# Substitutions in a minibinder against a NUDIX hydrolase

The target is a NUDIX hydrolase from Bacillaceae.

Target sequence: MKPSLVDINSKIHGRDAGVLGNERFFKFAVLLPLIEKNDELHVLFEVRAHTLRRQPGEVCFPGGKVDRQDNSPMDAAIRETCEELGVLENEVSITGELDFLVTSFQSIVYPFVGNIKAGTELSSNPDEVEEVFTVPLSHFIHHPPERHDIRVHVKPDESFPFHLIPNGEEYNWSSSAMPEFFYYYKDYVIWGMTARILYHFIHLIQE

Starting binder sequence: NIEQIKADIIAVKIEIELNKEQLVEIPAMLANPDLGLTPGEKRDMNTMHGAIEDALPDSKVYKERLQAELAEAIAAAQ

A model of the two together, with the target as the first chain:
């Protein structure tokens, strides 16, 4: 049976467009937590427990996977923060959203900025968190990150049909450069996605 | 209601199967040197891999709870 314009219209008309593949993306939410210490704002970070299977000892923000039981990525960020830091929901307030991070490996990260109420006693979960530390916000403003570019090469598998594309095997598979940002504070190193989100936040608040 | 519980069960079954596929796919991607993953990307993929590993048992428990709720709702409707 040949498709008709009526049939096509019934499938396409009025739909809401989204990100292609979104239903299969790994969806994560994080909180960039601000806390007042010694009359200035600090950014709070976690060091992942050394007993974790994946990325033990890495510096990160509180957060985790967005579950179906979460009403939104924001609720996931709050839930994970409360679980990991041992704080109550009424001790965390969300200031707003940062831009969503869409990765090259089919994931999307929803970063939020929030404030932990002054005087809140943290009771971090030792199964997930080795330690918590804070950095004065002013430190990041005055100490920009080191930028290091990583060259990325893509190699098609041996079954790739070069004969079907212009220039065949001479098609330009040029590499790209991906920036890696590194922030330093005392003996801590902040890099990867954590530094990318931090960089975005620091840039936004200085506009 | 019974129809909403049935819909929720279908949804969580789909999520569980997606997570199982992801737990196969992510290690395969990390092991493939030809994908051109940066060190930062590998770091972040590993963190996300762990989060999926941790979430899967919780999803299975949630599914079992929904199945029990469905059985109770059906019995109450008789």
């Amino acid at each position: 049976m040949k498709p008709s314009l009526v049939d096509i219209n019934s499938k396409i008309h009025g739909r809401d467009a989204g990100v292609l593949g979104n239903e299969r993306f790994f969806k994560f939410a994080v909180l960039l937590p601000l806390i007042e210490k010694n009359d200035e704002l600090h950014v709070l970070f976690e060091v992942r427990a050394h007993t974790l299977r994946r990325q033990p000892g890495e510096v990160c923000f509180p957060g985790g996977k967005v579950d179906r039981q979460d009403n939104s990525p924001m609720d996931a960020a709050i839930r994970e923060t409360c679980e990991e830091l041992g704080v109550l929901e009424n001790e965390v307030s969300i200031t707003g959203e940062l831009d969503f991070l869409v990765t090259s490996f089919q994931s999307i990260v929803y970063p939020f900025v929030g404030n932990i109420k002054a005087g809140t006693e943290l009771s971090s979960n030792p199964d997930e968190v080795e330690e918590v530390f804070t950095v004065p916000l002013s430190h990041f403003i005055h100490h920009p990150p080191e930028r290091h570019d990583i060259r990325v090469h893509v190699k098609p598998d041996e079954s790739f049909p070069f004969h079907l594309i212009p220039n065949g095997e001479e098609y330009n598979w040029s590499s790209s450069a991906m920036p890696e940002f590194f922030y330093y504070y005392k003996d801590y190193v902040i890099w990867g996605m954590t530094a990318r989100i931090l960089y975005h936040f620091i840039h936004l608040i200085q506009e | 209601n019974i129809e909403q519980i049935k819909a929720d069960i279908i949804a969580v079954k789909i999520e569980i199967e997606l997570n199982k596929e992801q737990l196969v796919e992510i290690p395969a991607m990390l092991a493939n040197p030809d994908l051109g993953l940066t060190p930062g990307e590998k770091r972040d993929m590993n963190t996300m891999h762990g989060a999926i590993e941790d979430a899967l048992p919780d999803s299975k428990v949630y599914k079992e709870r929904l199945q029990a709720e469905l059985a109770e709702a059906i019995a109450a409707a008789q």

All structures and binding effects described here, however plausible, are computed rather than measured.

## 1. Asp34Tyr/Glu53Asp

In the starting binder, the first baseline, loop residue Asp34 shares a backbone hydrogen bond with target Lys155, and Glu53 on helix 2 forms salt bridges with target Arg53 and Arg54. Predicted target engagement is reduced relative to the baseline. No reliable pose emerges. The shorter aspartate may reach the arginines poorly, but neither substitution is tested alone.

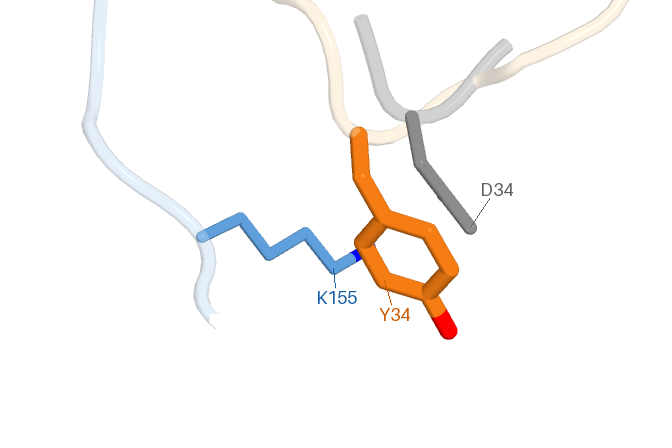
Asp34Tyr near target Lys155, with the old side chain gray, the new one orange and the target blue. The close-ups each come from a single predicted structure, whose polar contacts are dashed; the text follows the consensus of the predictions, so the two can differ.

## 2. Ala11Ser/Arg43Gln

Binder Ala11, on helix 1, contacts target Arg68. Arg43, on helix 2, pairs with target Glu58, lies against Trp191 and hydrogen-bonds to the Val59 backbone. With both substitutions, the binder is predicted to bind far less strongly. It cannot be placed with confidence, possibly because glutamine lacks arginine's charge and reach, although Ala11Ser may contribute.

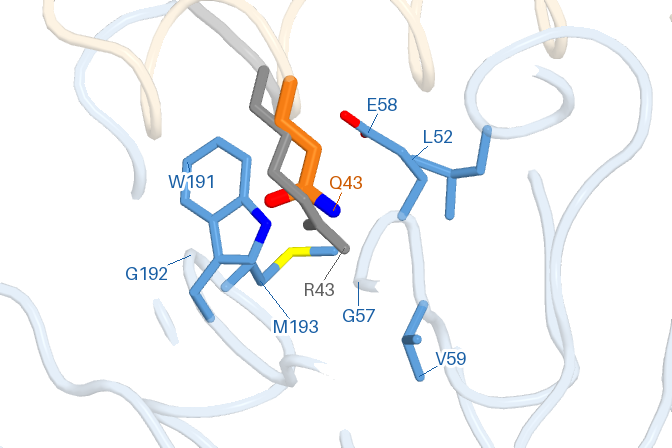
Arg43Gln with target Glu58, Val59 and Trp191.

## 3. Arg43Met

This variant changes only binder Arg43, the partner of target Glu58, Val59 and Trp191. The substitution is expected to weaken the complex. The pose is uncertain. Methionine is long but uncharged, suggesting that this site needs arginine's polar interactions as well as its bulk.

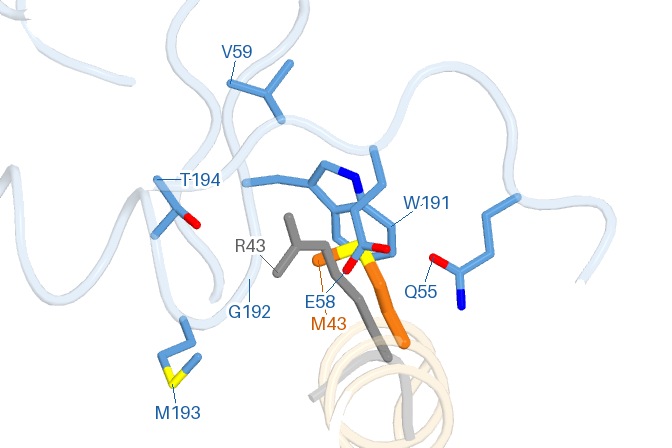
Arg43Met with target Glu58, Val59, Trp191 and Thr194.

## 4. Asp34Gly/Met45Glu

Binder Asp34 contacts target Lys155, while Met45 on helix 2 rests against target Phe105. Modelled engagement is comparable to the baseline, which is retained. Gly34 only grazes the target. Glu45 keeps the Phe105 contact and hydrogen-bonds to target Thr103 and the Ser104 and Phe105 backbone, while binder Glu41 loses its hold on that loop. Gains and losses may cancel.

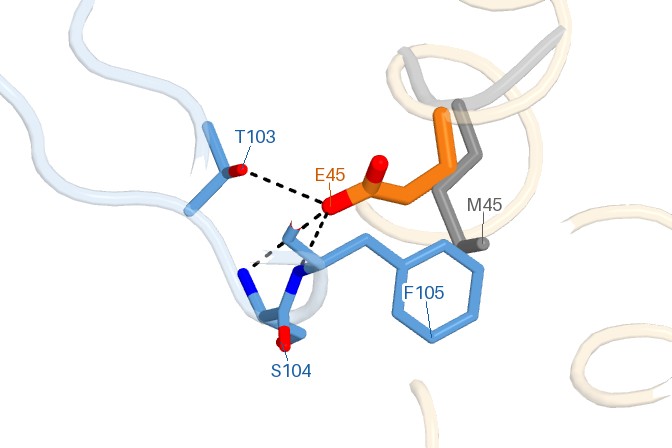
Met45Glu beside target Thr103, Ser104 and Phe105.

## 5. Ile52Val

Ile52, on binder helix 2, sits against target Phe26 and Lys65. With valine here, the binder is predicted to bind about as strongly. Val52 keeps only the Lys65 contact, so touching Phe26 from this position appears dispensable. Isoleucine stays in the baseline.

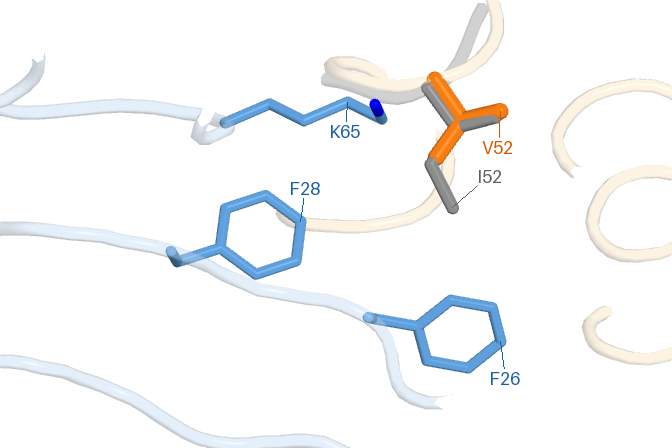
Ile52Val with target Phe26, Phe28 and Lys65.

## 6. Asn46Ser

Asn46, on binder helix 2, touches Gln55 in a target loop. Serine is expected to leave the strength of the complex essentially unchanged. It preserves the contact and adds a hydrogen bond to Gln55, which may merely replace one with water. It is not carried forward.

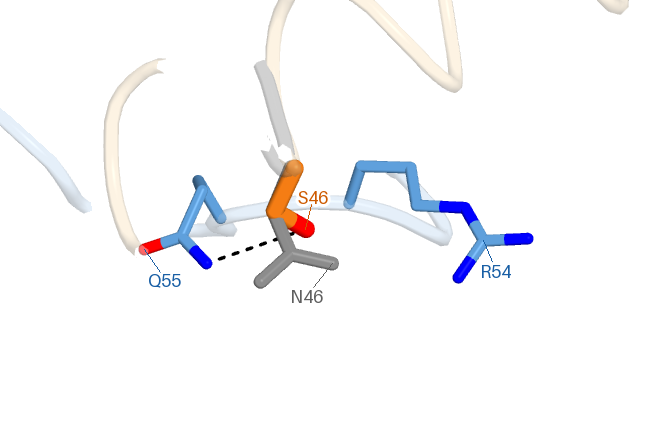
Asn46Ser beside target Arg54 and Gln55.

## 7. Asn46Thr

The same binder asparagine, next to target Gln55, becomes threonine. Computed engagement is similar to the baseline. Thr46 touches both Arg54 and Gln55 of the target, suggesting that several small polar residues serve equally well here. The baseline stands.

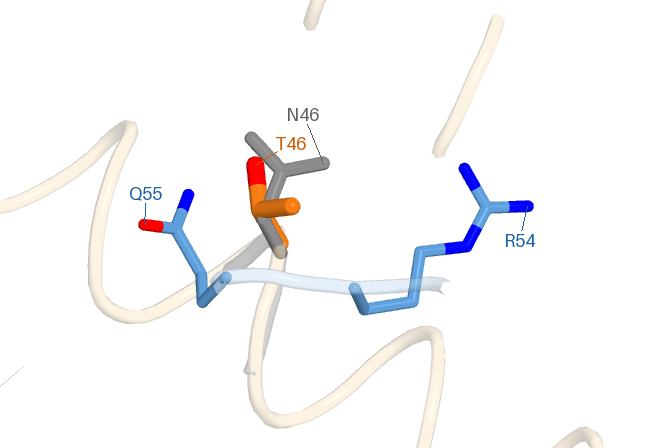
Asn46Thr beside target Arg54 and Gln55.

## 8. Leu18Glu/Asp44Leu

Leu18, on binder helix 1, leans on target Arg24. Asp44, on helix 2, contacts target Met193 and hydrogen-bonds to its backbone. The doubly substituted binder is predicted to bind much less strongly. No dependable pose is available to explain the loss, and it cannot be assigned to either substitution.

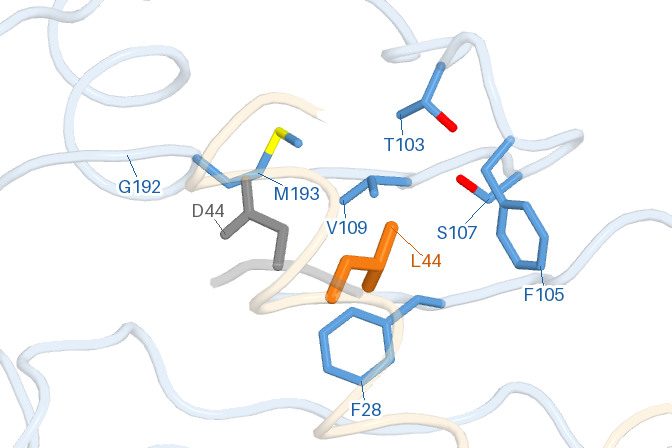
Asp44Leu with target Phe28, Phe105 and Met193.

## 9. Asp58Arg

Asp58, on binder helix 2, has no persistent target contact. Arginine is expected to strengthen the complex, and this variant becomes the baseline. Arg58 forms salt bridges with target Asp67 and Glu80. A longer, positive side chain probably suits these acids well enough to outweigh repulsion from nearby target Arg79.

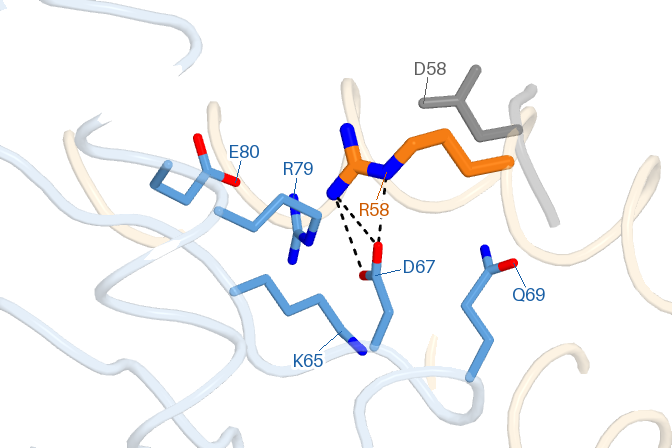
Asp58Arg with target Asp67, Arg79 and Glu80.

## 10. Glu21Gln/Arg43Val

Glu21, on binder helix 1, forms a salt bridge with target Arg24, while binder Arg43 engages target Gln55, Glu58, Val59 and Trp191. Predicted engagement is greatly reduced relative to the baseline. The bound arrangement is unresolved. Both substitutions remove a paired charge, and the result fits the earlier Arg43 replacements without excluding a role for Glu21Gln.

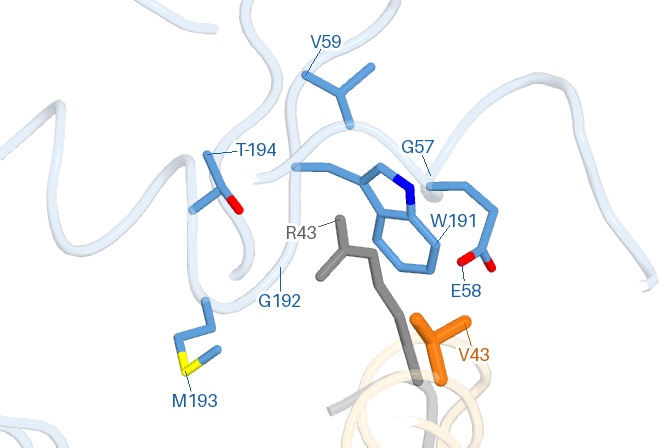
Arg43Val with target Glu58, Val59 and Trp191.

## 11. Gly40Thr

Gly40, near the start of binder helix 2, lightly brushes target Glu180 and Trp191. With threonine here, predicted binding is far weaker. No trustworthy pose results. A branched side chain plausibly obstructs the close approach that glycine permits.

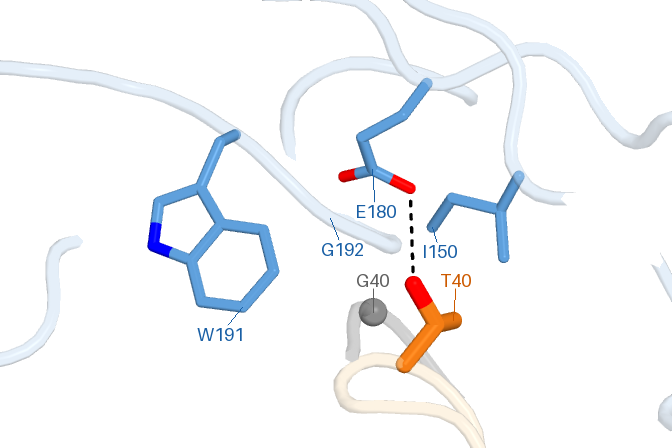
Gly40Thr with target Ile150, Glu180, Trp191 and Gly192.

## 12. Gln22Arg/Asp54Lys

Gln22, on binder helix 1, hydrogen-bonds to the backbone of target Arg24, whereas Asp54 on helix 2 has no stable partner. The pair is expected to strengthen the complex, and both substitutions join the baseline.

Arg22 lies against target Phe26 and hydrogen-bonds to the Phe105 backbone. Lys54 forms salt bridges with target Glu80, Glu83, Glu84 and Glu128. Some packing by binder Leu18, Met29 and Arg43 is lost. Charge reversal beside the acidic cluster is a likely benefit, but its share cannot be separated from that of Arg22.

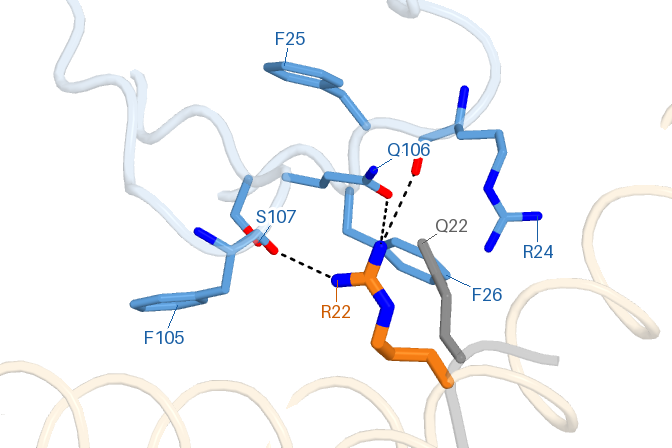
Gln22Arg with target Arg24, Phe26, Phe105 and Ser107.

## 13. Thr47Trp

Thr47, on binder helix 2, makes only glancing contact with target Arg48 and Met193. Modelled engagement is improved, and the variant becomes the baseline. Trp47 nestles against target Phe28, Val30, Cys60, Gly63, Gly64 and Met193. Its ring probably fills a largely nonpolar pocket that threonine leaves open, outweighing the lost salt bridge between binder Glu53 and target Arg53.

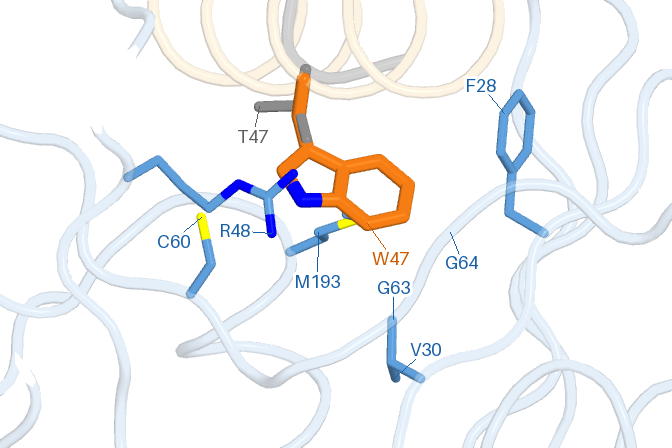
Thr47Trp with target Phe28, Val30, Cys60, Gly63, Gly64 and Met193.

## 14. Met48Leu

Met48, on binder helix 2, contacts target Phe28, Phe105 and Ser107. With leucine instead, the binder is predicted to bind less strongly. Leu48 retains both phenylalanines but loses Ser107, suggesting that the longer, more flexible methionine fits this surface better.

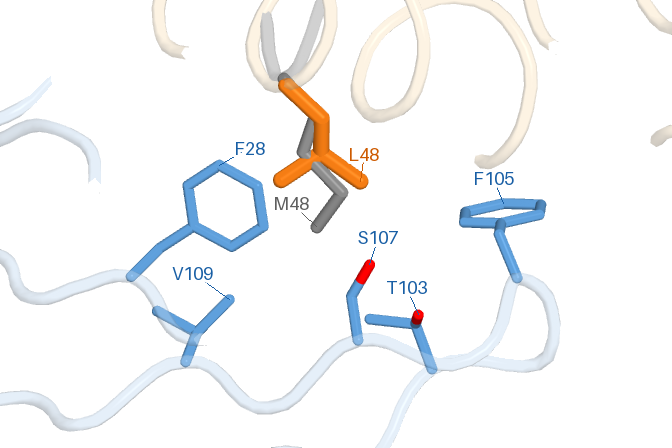
Met48Leu with target Phe28, Phe105 and Ser107.

## 15. Lys42His

Lys42, on binder helix 2, makes no lasting target contact. Histidine is expected to leave the complex about as stable. His42 also lacks a steady partner, and new hydrogen bonds from other binder residues to target Arg54 and Gln55 bring no evident benefit. Lysine is retained.

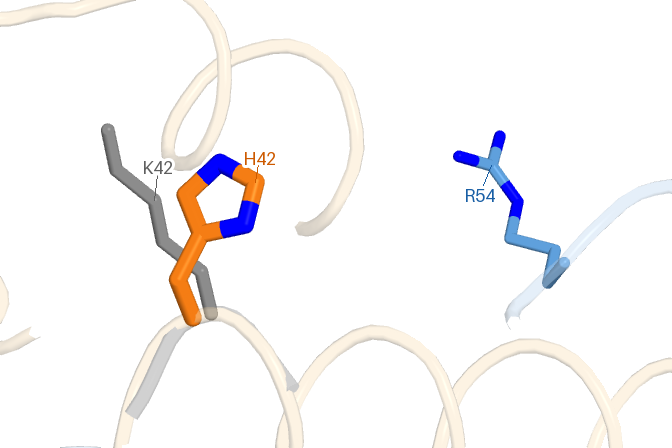
Lys42His with target Arg54.

## 16. Asp44Leu/Asn46Asp

Binder Asp44 hydrogen-bonds to the backbone of target Met193, and binder Asn46 now only skims target Leu52. Predicted engagement is comparable to the baseline, and neither substitution is kept.

Leu44 contacts target Phe105 and Met193, while Asp46 forms salt bridges with target Arg48 and Arg54, close to the like-charged Glu58. Hydrogen bonds from binder positions 41, 43 and 44 are lost, perhaps offsetting these gains. Since Asp44Leu is tolerated here, the loss in variant 8 may reflect Leu18Glu or the absence of compensating residues.

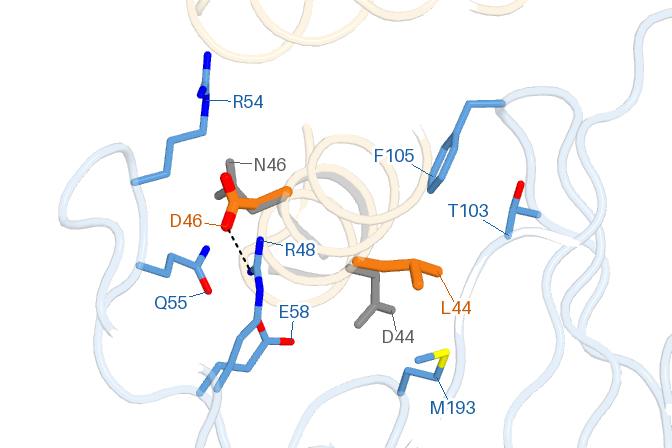
Asp44Leu/Asn46Asp with target Arg48, Arg54, Glu58, Phe105 and Met193.

## 17. Lys42Glu

This substitution reverses the charge of binder Lys42, which has no regular target partner. The variant is predicted to bind about as strongly as the baseline and is not adopted. Glu42 likewise makes no steady contact, which probably explains the tolerance, although binder Arg22 loses a hydrogen bond to target Ser107.

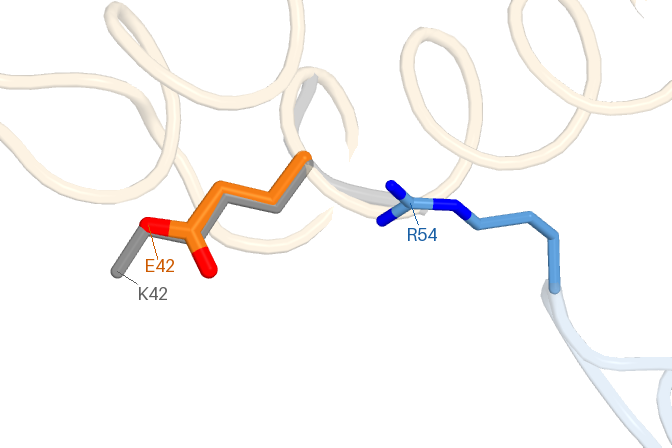
Lys42Glu with target Arg54.

## Best design and target preferences

The best design is variant 13, which carries Gln22Arg/Thr47Trp/Asp54Lys/Asp58Arg and ranks far above the start in predicted binding. Its interface is modelled with confidence.

Final binder sequence: NIEQIKADIIAVKIEIELNKERLVEIPAMLANPDLGLTPGEKRDMNWMHGAIEKALPRSKVYKERLQAELAEAIAAAQ

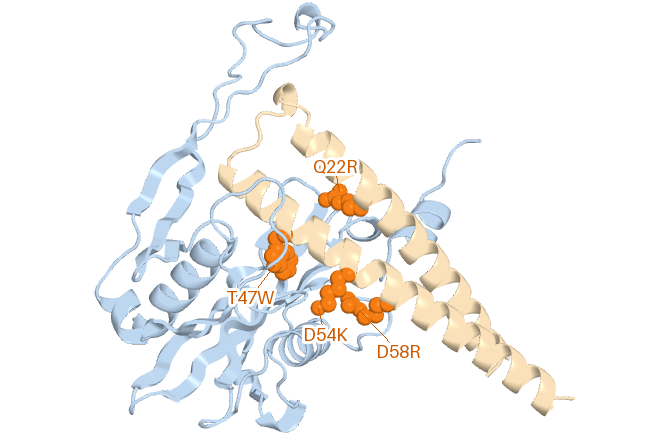
The final complex, with the target pale blue, the binder pale orange and side chains that differ from the start as orange spheres.

The predictions favor an interface carried mainly by binder helix 2. At its center, they prefer a large aromatic residue at position 47, against target Phe28, Val30 and Met193, and methionine over leucine at 48. Long, positive side chains suit the target's acidic patches: Arg43 at Glu58, Arg58 at Asp67 and Glu80, and probably Lys54 at the glutamate cluster. The evidence for binder Lys54 is shared with Arg22, which reaches target Phe26 and Phe105 from helix 1.

The predictions disfavor replacing binder Arg43 or enlarging Gly40 to threonine, as well as the pairs Leu18Glu/Asp44Leu and Asp34Tyr/Glu53Asp. Binder positions 42, 46 and 52 tolerate the substitutions tried, and extra hydrogen bonds to target Arg54 and Gln55 bring no clear gain in predicted binding.